# Tuning an antibody Fv against a Faecalicatena contorta acyl carrier-related protein

The target is a peptide maturation system acyl carrier-related protein from Faecalicatena contorta. Its site is mostly helical, with a hydrophobic patch (Val39, Leu42, Ile43, Tyr46, Phe47, Ile62), charged residues (Arg40, Glu41, Glu59) and loop residues nearby (Leu31, Asn36, Pro38, Phe67).

Target sequence: MCTINEFNKIMVKRSGIDFSQNTQLWNTPLLGNELNIPVRELILIYFDIESVFKFKVPEDEIIEGCFKTYDSILKMIKKYVTLEY

Starting Fv: VH: DVQLQESGPSLVKPSQTLSLTCSVTGDVKKEIYWSWIRKFPGNRLEYMGYVKDDGSTVYNPSLKSRISITRDTSKNQYYLDLNSVTTEDTATYYCANYPLDYWGQGTLVTVSA VL: DIVLTQSPATLSVTPGNSVSLSCRASQSVIFGVHWYQQKSHESPRLLIKAASIRVSGIPSRFSGSGSGTDFTLSINSVETEDFGMYFCQQSLTEPPTFGGGTKLEIK

In silico complex, binder last:
């Protein structure tokens, strides 16, 4: 239904961060020192995205670093959700 | 920072249960996953399993019938029980957080008659 | 299980020279492997997470690269404190698995 609302639920569940209330963090590296999200949680975010949004994340998105930040993941979701009418 | 320390017996007889305790101090609130890993003679590492703060567990399938990992949140302690041990369970046992950036010092457990 | 194969098993190097350690996965590890150092009588120490992210406090001479099934740990200008065992580890599937290790020793 609402792409950003569903994505924010995943991020709260996995990271404990409500990015809708922390827009200054949208481009902060998830695995970096400030946010320091465990890699296992990032993997779970990846699986949750595929389950919730019903698409398989292309391998080239991961290679190109789409899972680096909240913003880059959101942009990737919007790209593939829109394409899958 | 988080500090971890293993404790328990250094010698266990075959067919008995190996029981170890991991005591954790420091800023434990940031850590969600608590793991047990062992290193066999010959430097081979095996991830045994973990427990999350919500009590859920994931075990290595090769150990699933014999392993139990539990937590006492009031004591900041995590426990490993490995049932029905054999001499092949002789190893150095480590507790660690995830992403495995804090490890205990390790404790050698020998399984011998 | 994802099998990680490390090569070479032993790598002899003169301090000051650079080395690369290989880790190959039996299937794609889409977020990469993690690299650990273990010196004699010490616990493992995490160096690199997610293929290329150096952990805080790890010297810049350590770097990681690779994707898919092929991963490399590089040590530029090896120092005497770098000798020991190096392990790669995947956390994509359960159970997490380790490679067999590469021993880095003085030539």
């Amino acid at each position: 239904m609402c792409t950003i609302n569903e994505f924010n639920k995943i991020m709260v569940k996995r990271s404990g961060i409500d990015f809708s209330q922390n827009t200054q963090l949208w481009n902060t590296p998830l695995l970096g020192n400030e946010l320091n999200i465990p890699v296992r949680e990032l993997i779970l975010i990846y699986f949750d995205i595929e389950s919730v949004f019903k698409f398989k994340v292309p391998e080239d998105e991961i290679i190109e670093g789409c899972f680096k930040t909240y913003d880059s993941i959101l942009k990737m979701i919007k790209k593939y959700v829109t394409l899958e009418y | 920072d988080v500090q971890l320390q293993e404790s328990g017996p250094s010698l266990v007889k075959p067919s008995q249960t190996l029981s170890l305790t991991c005591s954790v101090t420091g800023d434990v609130k940031k850590e969600i996953y608590w793991s047990w890993i062992r290193k066999f003679p010959g430097n081979r590492l095996e991830y045994m399993g973990y427990v999350k703060d919500d009590g859920s567990t994931v075990y290595n399938p090769s150990l699933k019938s014999r392993i139990s990992i539990t937590r006492d949140t009031s004591k900041n302690q995590y426990y490993l029980d490995l049932n029905s041990v054999t001499t092949e369970d002789t190893a150095t046992y480590y507790c660690a957080n995830y992403p495995l950036d804090y490890w205990g010092q390790g404790t050698l457990v020998t399984v011998s008659a | 299980d994802i099998v990680l194969t490390q090569s070479p098993a032993t790598l002899s190097v003169t301090p000051g020279n650079s080395v690369s350690l290989s880790c190959r996965a039996s299937q794609s590890v889409i977020f990469g492997v993690h690299w650990y150092q273990q010196k004699s009588h010490e616990s493992p120490r995490l160096l690199i997470k997610a293929a290329s992210i150096r952990v805080s406090g790890i010297p810049s001479r350590f770097s990681g690269s690779g994707s898919g099934t092929d991963f490399t740990l590089s040590i530029n200008s090896v120092e005497t404190e770098d000798f020991g065992m190096y392990f790669c580890q995947q956390s994509l599937t359960e159970p997490p698995t380790f490679g067999g290790g590469t021993k880095l020793e003085i030539k």

All structures and outcomes here are model-based predictions, untested by experiment. Numbering runs sequentially along each chain rather than following an antibody scheme, and residues without a heavy-chain or light-chain label belong to the target. Each mutant is made from and compared with the parent sequence, meaning the best design so far.

## Mutant 1

The mutations are heavy-chain Tyr33 to Gly and light-chain Ser28 to Arg, Ile30 to Phe and Ala50 to Glu. All told, this mutant is predicted to bind far more weakly.

In the parent, heavy-chain Tyr33 lies against Arg40 and hydrogen-bonds to Glu41, light-chain Ser28 hydrogen-bonds to Glu59, and light-chain Ile30 rests on Tyr46 and Ile62. The mutant has no reliable pose. Losing the tyrosine ring could hurt, as could placing a charge beside hydrophobic Leu31 and Val39.

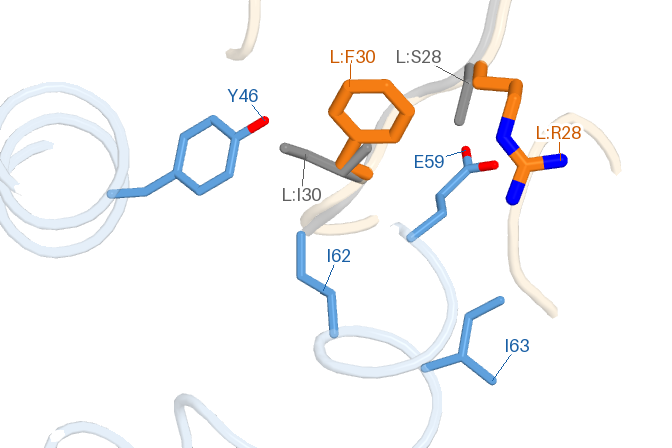
Light-chain Ile30 to Phe and Ser28 to Arg, overlaid on the parent's pose near Tyr46, Glu59 and Ile62, with old side chains gray, new ones orange and target residues blue. Dashes in these pictures mark polar contacts in a single prediction; the text goes by what most predictions agree on, which may be fewer bonds.

## Mutant 2

Heavy-chain Tyr50 to Phe comes with light-chain Ser91 to Gly. One would expect this mutant to bind much more weakly than the parent sequence.

Both original residues only graze Arg40, with the serine also near Val39 and Ile43, yet no dependable complex emerges. Such light contacts do not explain the size of the loss.

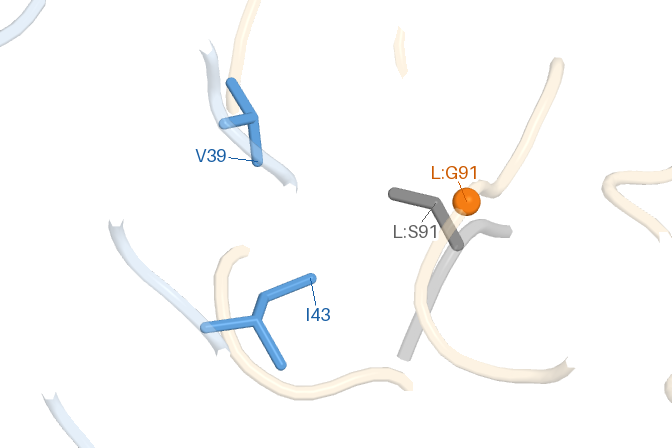
Light-chain Ser91 to Gly, with Val39 and Ile43.

## Mutant 3

Upon mutating heavy-chain Ile32 to His and light-chain Ser28 to Lys and Phe31 to Tyr, the complex is predicted to form less readily.

Light-chain Phe31 nestles among Leu42, Ile43, Tyr46, Ile62 and Phe67. Tyrosine keeps Leu42 and Ile43 but trades the rest for Leu31 and Val39, suggesting that its hydroxyl suits this greasy pocket poorly. The lysine loses the hydrogen bond to Glu59, and the histidine makes no lasting contact.

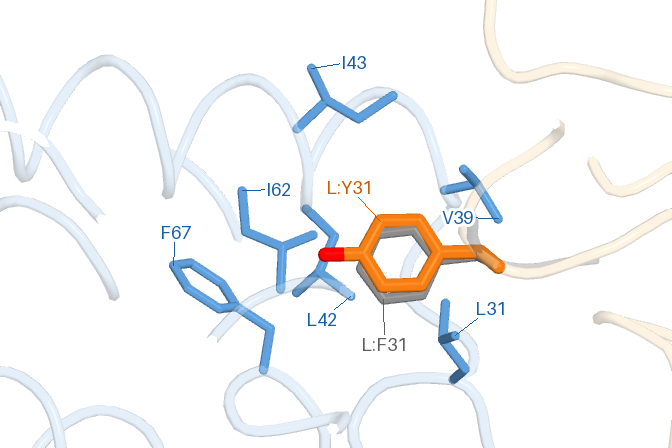
Light-chain Phe31 to Tyr among Leu31, Val39, Leu42, Ile43, Ile62 and Phe67, with the parent overlaid on the new pose.

## Mutant 4

This one carries heavy-chain Pro99 to Asn and light-chain Ile30 to Leu, Leu92 to Phe and Thr93 to Ser. This form of the binder grips the target more tightly in the model, and it becomes the parent sequence.

Light-chain Leu92 touches only Phe47, whereas the broader phenylalanine ring covers Ile43, Tyr46 and Phe47. Light-chain Leu30 extends to Glu59, heavy-chain Asn99 picks up Pro38, and light-chain Ser93 stays out of contact. Arg40 gains hydrogen bonds with heavy-chain Tyr47 and the heavy-chain Tyr98 backbone, while heavy-chain Tyr33 loses its hold. Fuller hydrophobic coverage plausibly helps, though no mutation is isolated.

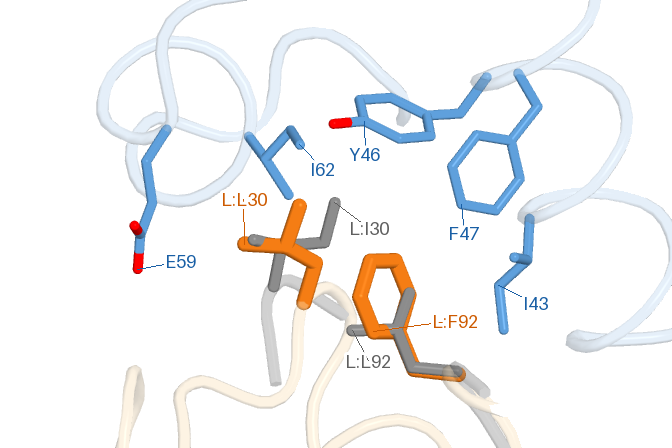
Light-chain Ile30 to Leu and Leu92 to Phe, with Ile43, Tyr46, Phe47, Glu59 and Ile62.

## Mutant 5

Next come heavy-chain Asn99 to Gly and light-chain Leu30 to Arg and Phe92 to Tyr. Predicted affinity is sharply diminished versus the parent sequence.

The original residues cover Pro38 and the patch around Tyr46, and the mutant cannot be placed confidently. Arginine might reach Glu59, but it probably brings unwelcome charge onto Tyr46 and Ile62.

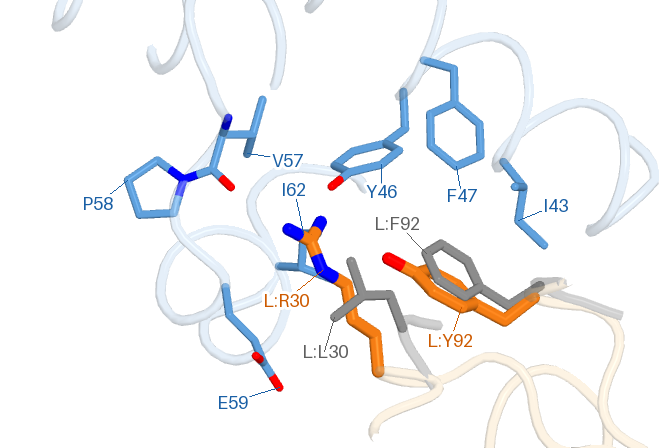
Light-chain Leu30 to Arg and Phe92 to Tyr, overlaid on the parent's pose near Tyr46, Phe47, Glu59 and Ile62.

## Mutant 6

Heavy-chain Tyr98 to Lys joins light-chain Leu30 to Phe and Phe31 to Pro. Overall, the modelled binding is far weaker.

The pose shifts. Heavy-chain Tyr98 packs against and hydrogen-bonds to Arg40, but lysine touches only Pro38, perhaps repelled by the like charge. Light-chain Pro31 merely brushes Val39 instead of filling the pocket, and light-chain Phe30 loses steady contact.

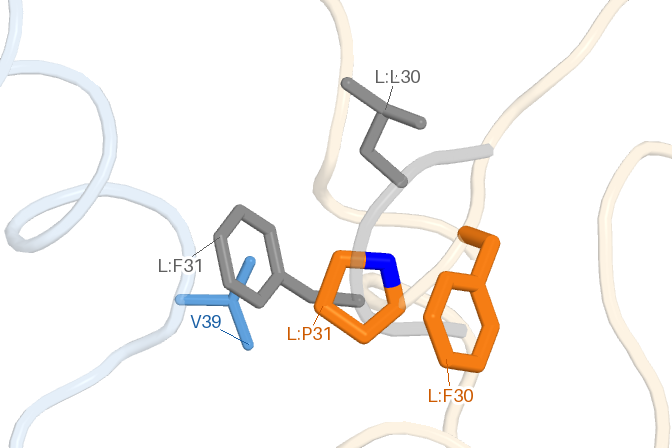
Light-chain Phe31 to Pro and Leu30 to Phe near Val39, with the parent overlaid on the new pose.

## Mutant 7

The changes are heavy-chain Asn99 to Gly and light-chain Leu30 to Ile, Ser52 to Asp and Phe92 to Gln. This mutant is expected to bind much less tightly than its parent.

Light-chain Gln92 keeps Ile43 and hydrogen-bonds to Arg40 through its backbone, but gives up Tyr46 and Phe47, so a polar side chain seems a poor cover here. The glycine loses Pro38, the isoleucine loses Glu59, and the heavy-chain Tyr47 and Tyr98 backbone bonds to Arg40 disappear. Light-chain position 52 has no steady contact either way.

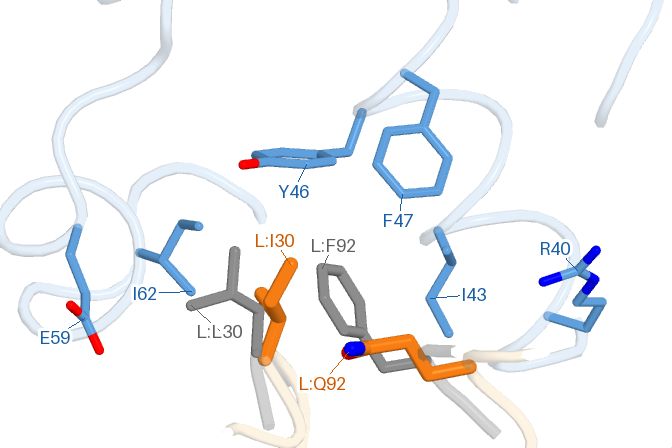
Light-chain Leu30 to Ile and Phe92 to Gln, with Arg40, Ile43, Tyr46, Phe47 and Ile62.

## Mutant 8

With heavy-chain Ile32 to Asn and light-chain Leu30 to Ile and Ser91 to Val, the complex is predicted to form about as readily. The parent stays.

Light-chain Ile30 still covers Tyr46 and Ile62, and light-chain Val91 leans on Arg40 as serine does. The asparagine, like the residue it replaces, makes no steady contact. Losing the Glu59 contact and light-chain Phe92's contact with Tyr46 appears tolerable.

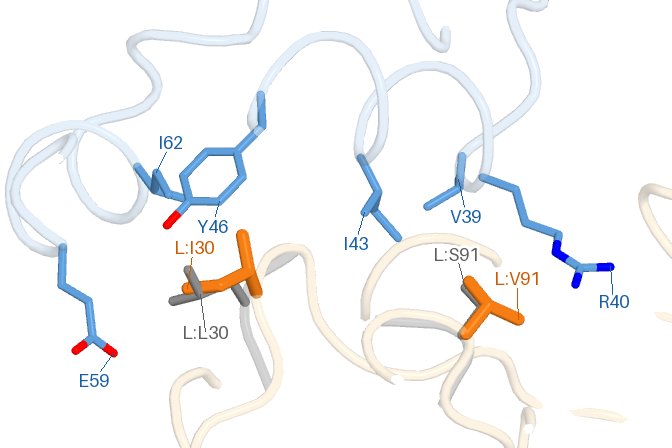
Light-chain Leu30 to Ile and Ser91 to Val, with Val39, Arg40, Tyr46, Glu59 and Ile62.

## Mutant 9

Here heavy-chain Asn99 to Gly accompanies light-chain Leu30 to Ile, Ser52 to Asn and Phe92 to Gln. The computed grip on the target is much looser.

This differs from mutant 7 only at light-chain position 52, so the aspartate's charge is unlikely to explain that loss. Again the glycine leaves Pro38 and the glutamine leaves Tyr46 and Phe47. Since mutant 8 tolerates the isoleucine, suspicion falls on these two.

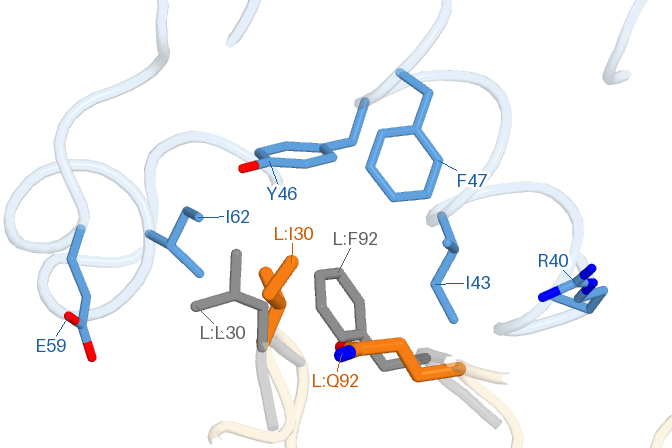
Light-chain Leu30 to Ile and Phe92 to Gln, beside Arg40, Ile43, Tyr46 and Phe47.

## Mutant 10

This mutant has heavy-chain Tyr98 to Trp and Asn99 to His, plus light-chain Ser56 to Thr. Modelled affinity drops relative to the parent sequence.

The tryptophan, like the lysine in mutant 6, contacts Pro38 and gives up Arg40, so being aromatic is apparently not enough. The histidine retains Pro38, and the threonine's new hydrogen bond to Asn33 does not make up the difference.

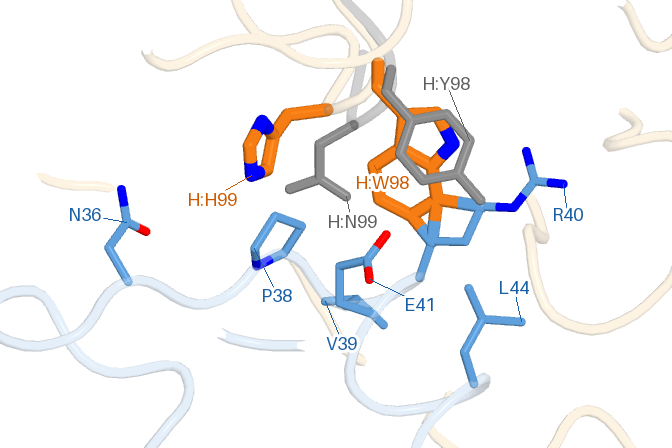
Heavy-chain Tyr98 to Trp and Asn99 to His, with Pro38, Arg40 and Glu41.

## Mutant 11

Heavy-chain Tyr33 to Lys is combined with light-chain Leu30 to Ile, Ile53 to Glu and Ser91 to Val. On balance, the mutant is predicted to bind more weakly.

The lysine turns a glancing contact with Glu41 into a salt bridge, and the valine adds Val39. However, light-chain Glu53 loses isoleucine's contact with Leu31, light-chain Ile30 keeps only Ile62, and light-chain Lys49 and Phe92 come off Val39 and Tyr46, respectively. The lost hydrophobic packing may outweigh the new charge pair.

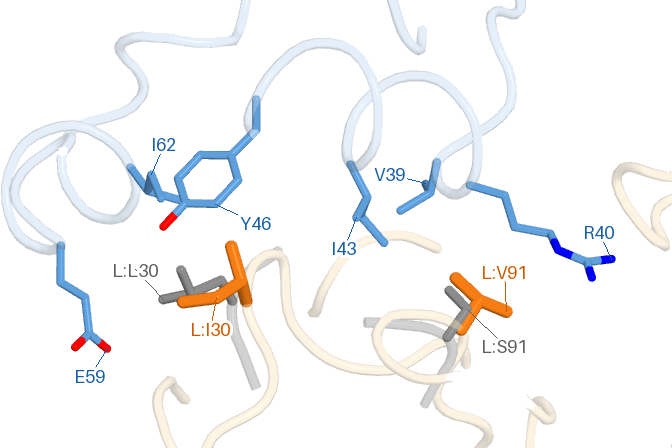
Light-chain Leu30 to Ile and Ser91 to Val, near Val39, Arg40, Tyr46 and Ile62.

## Mutant 12

The mutations are heavy-chain Ser35 to Trp and light-chain Leu30 to Lys and Phe92 to Ile. One would expect far weaker binding than with the parent.

No trustworthy pose results. Tryptophan may crowd Arg40, which the serine just brushes. Lysine brings charge toward Tyr46 and Ile62, and isoleucine has less surface than phenylalanine to spread over Ile43 and Phe47.

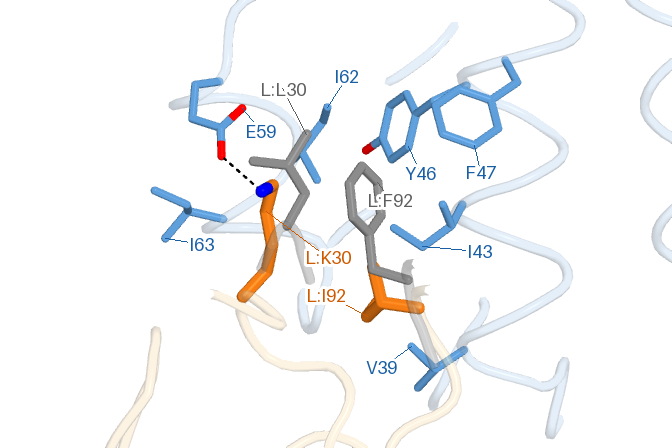
Light-chain Leu30 to Lys and Phe92 to Ile, with Ile43, Tyr46, Phe47 and Ile62.

## Mutant 13

Upon mutating heavy-chain Asn99 to Gly and light-chain Leu30 to Arg, the modelled complex forms far less readily.

This is mutant 5 with light-chain Phe92 intact, and the pose is still undetermined, so that mutant's tyrosine is not needed for the loss. Uncovering Pro38 and putting charge against Tyr46 and Ile62 both remain plausible causes.

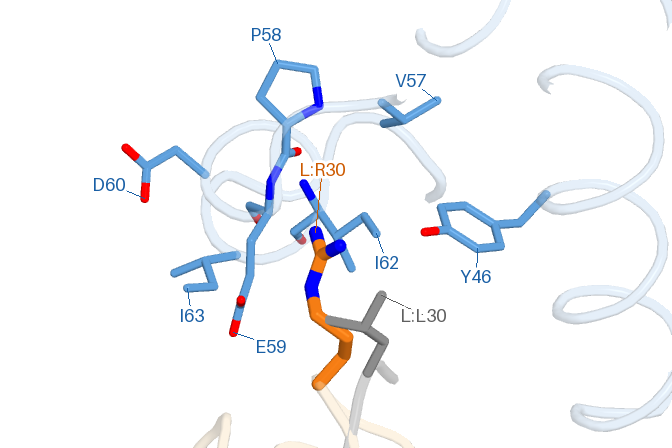
Light-chain Leu30 to Arg, overlaid on the parent's pose near Tyr46, Glu59, Asp60 and Ile62.

## Mutant 14

This one carries heavy-chain Glu31 to Asp and light-chain Ser91 to Leu and Pro96 to Leu. It is predicted to grip the target more tightly and becomes the parent sequence.

Light-chain position 91 switches from packing against Arg40 to hydrogen-bonding it through the backbone, and the light-chain Phe92 backbone joins in. Heavy-chain Tyr47 and the heavy-chain Tyr98 backbone release Arg40, while the latter residue gains a hydrogen bond to Glu41. Neither the aspartate nor light-chain Leu96 makes steady contact. The light-chain CDR3 may now cradle the arginine better.

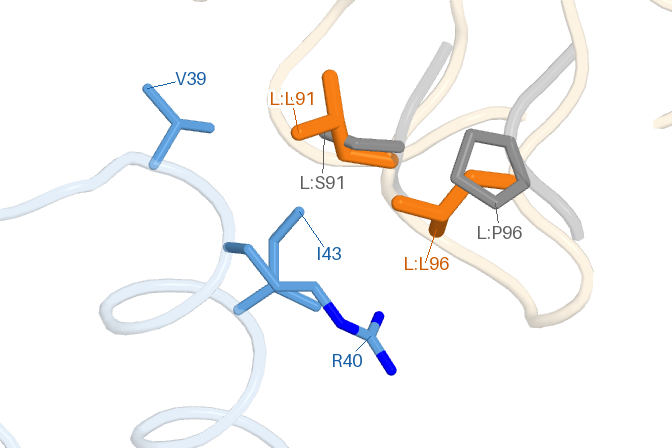
Light-chain Ser91 to Leu and Pro96 to Leu, with Val39, Arg40 and Ile43.

## Mutant 15

Heavy-chain Tyr33 to Phe and Tyr98 to Phe come with light-chain Phe31 to Gly and Leu96 to Arg. Computed affinity falls steeply from the parent's.

There is no credible pose to inspect. Glycine removes the ring that fills the Leu42, Ile43 and Phe67 pocket, heavy-chain Phe98 lacks a hydroxyl to offer Glu41, and the new arginine could repel Arg40. Any of these might contribute.

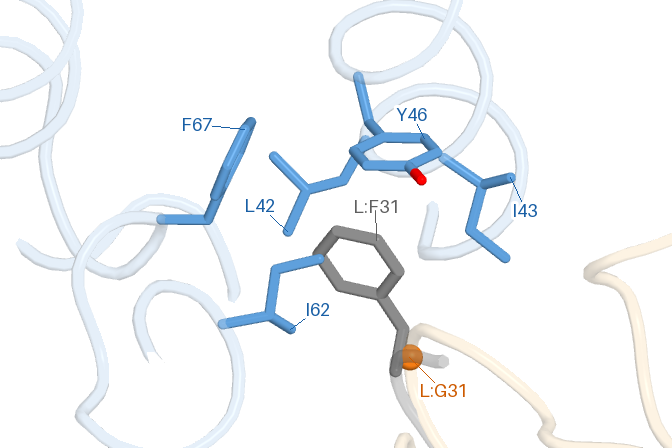
Light-chain Phe31 to Gly, overlaid on the parent's pose among Leu42, Ile43, Tyr46, Ile62 and Phe67.

## Mutant 16

Heavy-chain Asn99 to Pro and light-chain Leu91 to Ser restore two starting residues. All told, predicted binding is much weaker.

The serine loses the backbone bond to Arg40 and only skims Val39 and Ile43. The proline contacts Arg40 rather than Pro38, and heavy-chain Tyr98 comes away from Glu41. At least one of the two replaced residues therefore seems important, perhaps for shaping its loop.

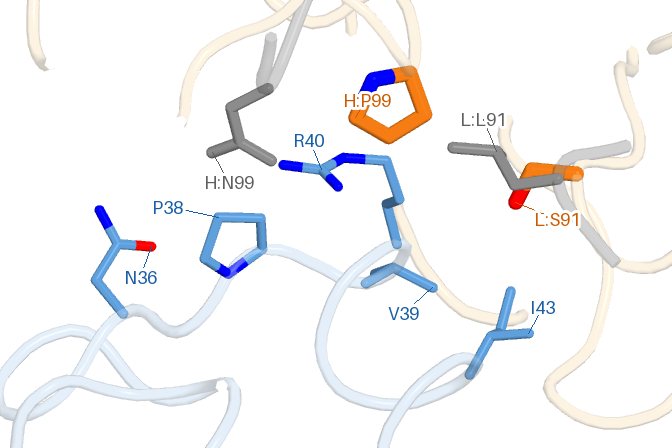
Light-chain Leu91 to Ser and heavy-chain Asn99 to Pro, with Pro38, Val39, Arg40 and Ile43.

## Mutant 17

Heavy-chain Ile32 to Asn is paired with light-chain Val33 to Leu. This mutant is expected to bind more tightly than the parent sequence, and both mutations are kept.

Neither position contacts the target steadily, before or after. Light-chain Phe31 trades Tyr46 for Val39, and light-chain Leu30 leaves Glu59. The contacts do not really explain the gain, which may reflect indirect loop adjustment.

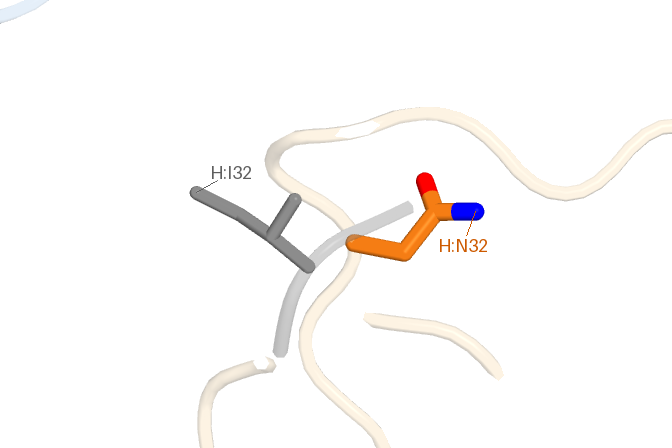
Heavy-chain Ile32 to Asn, with no target residue close enough to draw.

## What this target wants from a binder

Mutant 17 is the best design overall, with a confidently modelled interface and far better predicted binding than the start. It combines the mutations of mutants 4, 14 and 17.

Final Fv: VH: DVQLQESGPSLVKPSQTLSLTCSVTGDVKKDNYWSWIRKFPGNRLEYMGYVKDDGSTVYNPSLKSRISITRDTSKNQYYLDLNSVTTEDTATYYCANYNLDYWGQGTLVTVSA VL: DIVLTQSPATLSVTPGNSVSLSCRASQSVLFGLHWYQQKSHESPRLLIKAASIRVSGIPSRFSGSGSGTDFTLSINSVETEDFGMYFCQQLFSEPLTFGGGTKLEIK

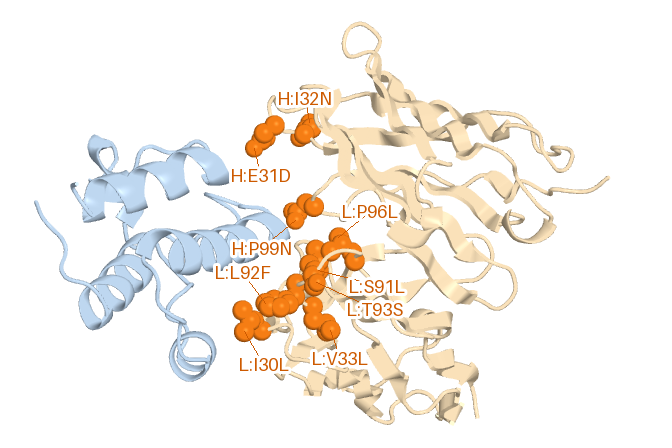
The final complex, with the target pale blue, the binder pale orange and side chains that differ from the start shown as orange spheres.

The predictions favor hydrophobic cover from the light chain. Light-chain Phe31 sits among Val39, Leu42, Ile43, Ile62 and Phe67, light-chain Phe92 lies over Ile43 and Phe47, and leucine or isoleucine at light-chain position 30 covers Tyr46 and Ile62. Light-chain His34, Ala50 and Ile53 extend the cover to Val39 and Leu31, and light-chain Lys49 hydrogen-bonds to Asn36 and the Leu31 backbone.

They also favor well-placed partners for Arg40 and Glu41. The light-chain Leu91 and Phe92 backbones hydrogen-bond to Arg40, and light-chain Glu94 forms a salt bridge with it. Heavy-chain Tyr98 packs against both charged residues and hydrogen-bonds to Glu41, while heavy-chain Asn99 rests on Pro38.

The predictions disfavor charge at light-chain positions 30 and 53, replacing either light-chain phenylalanine or heavy-chain Tyr98, and glycine at heavy-chain position 99. Every mutant carries several mutations, so these preferences are inferred from combinations.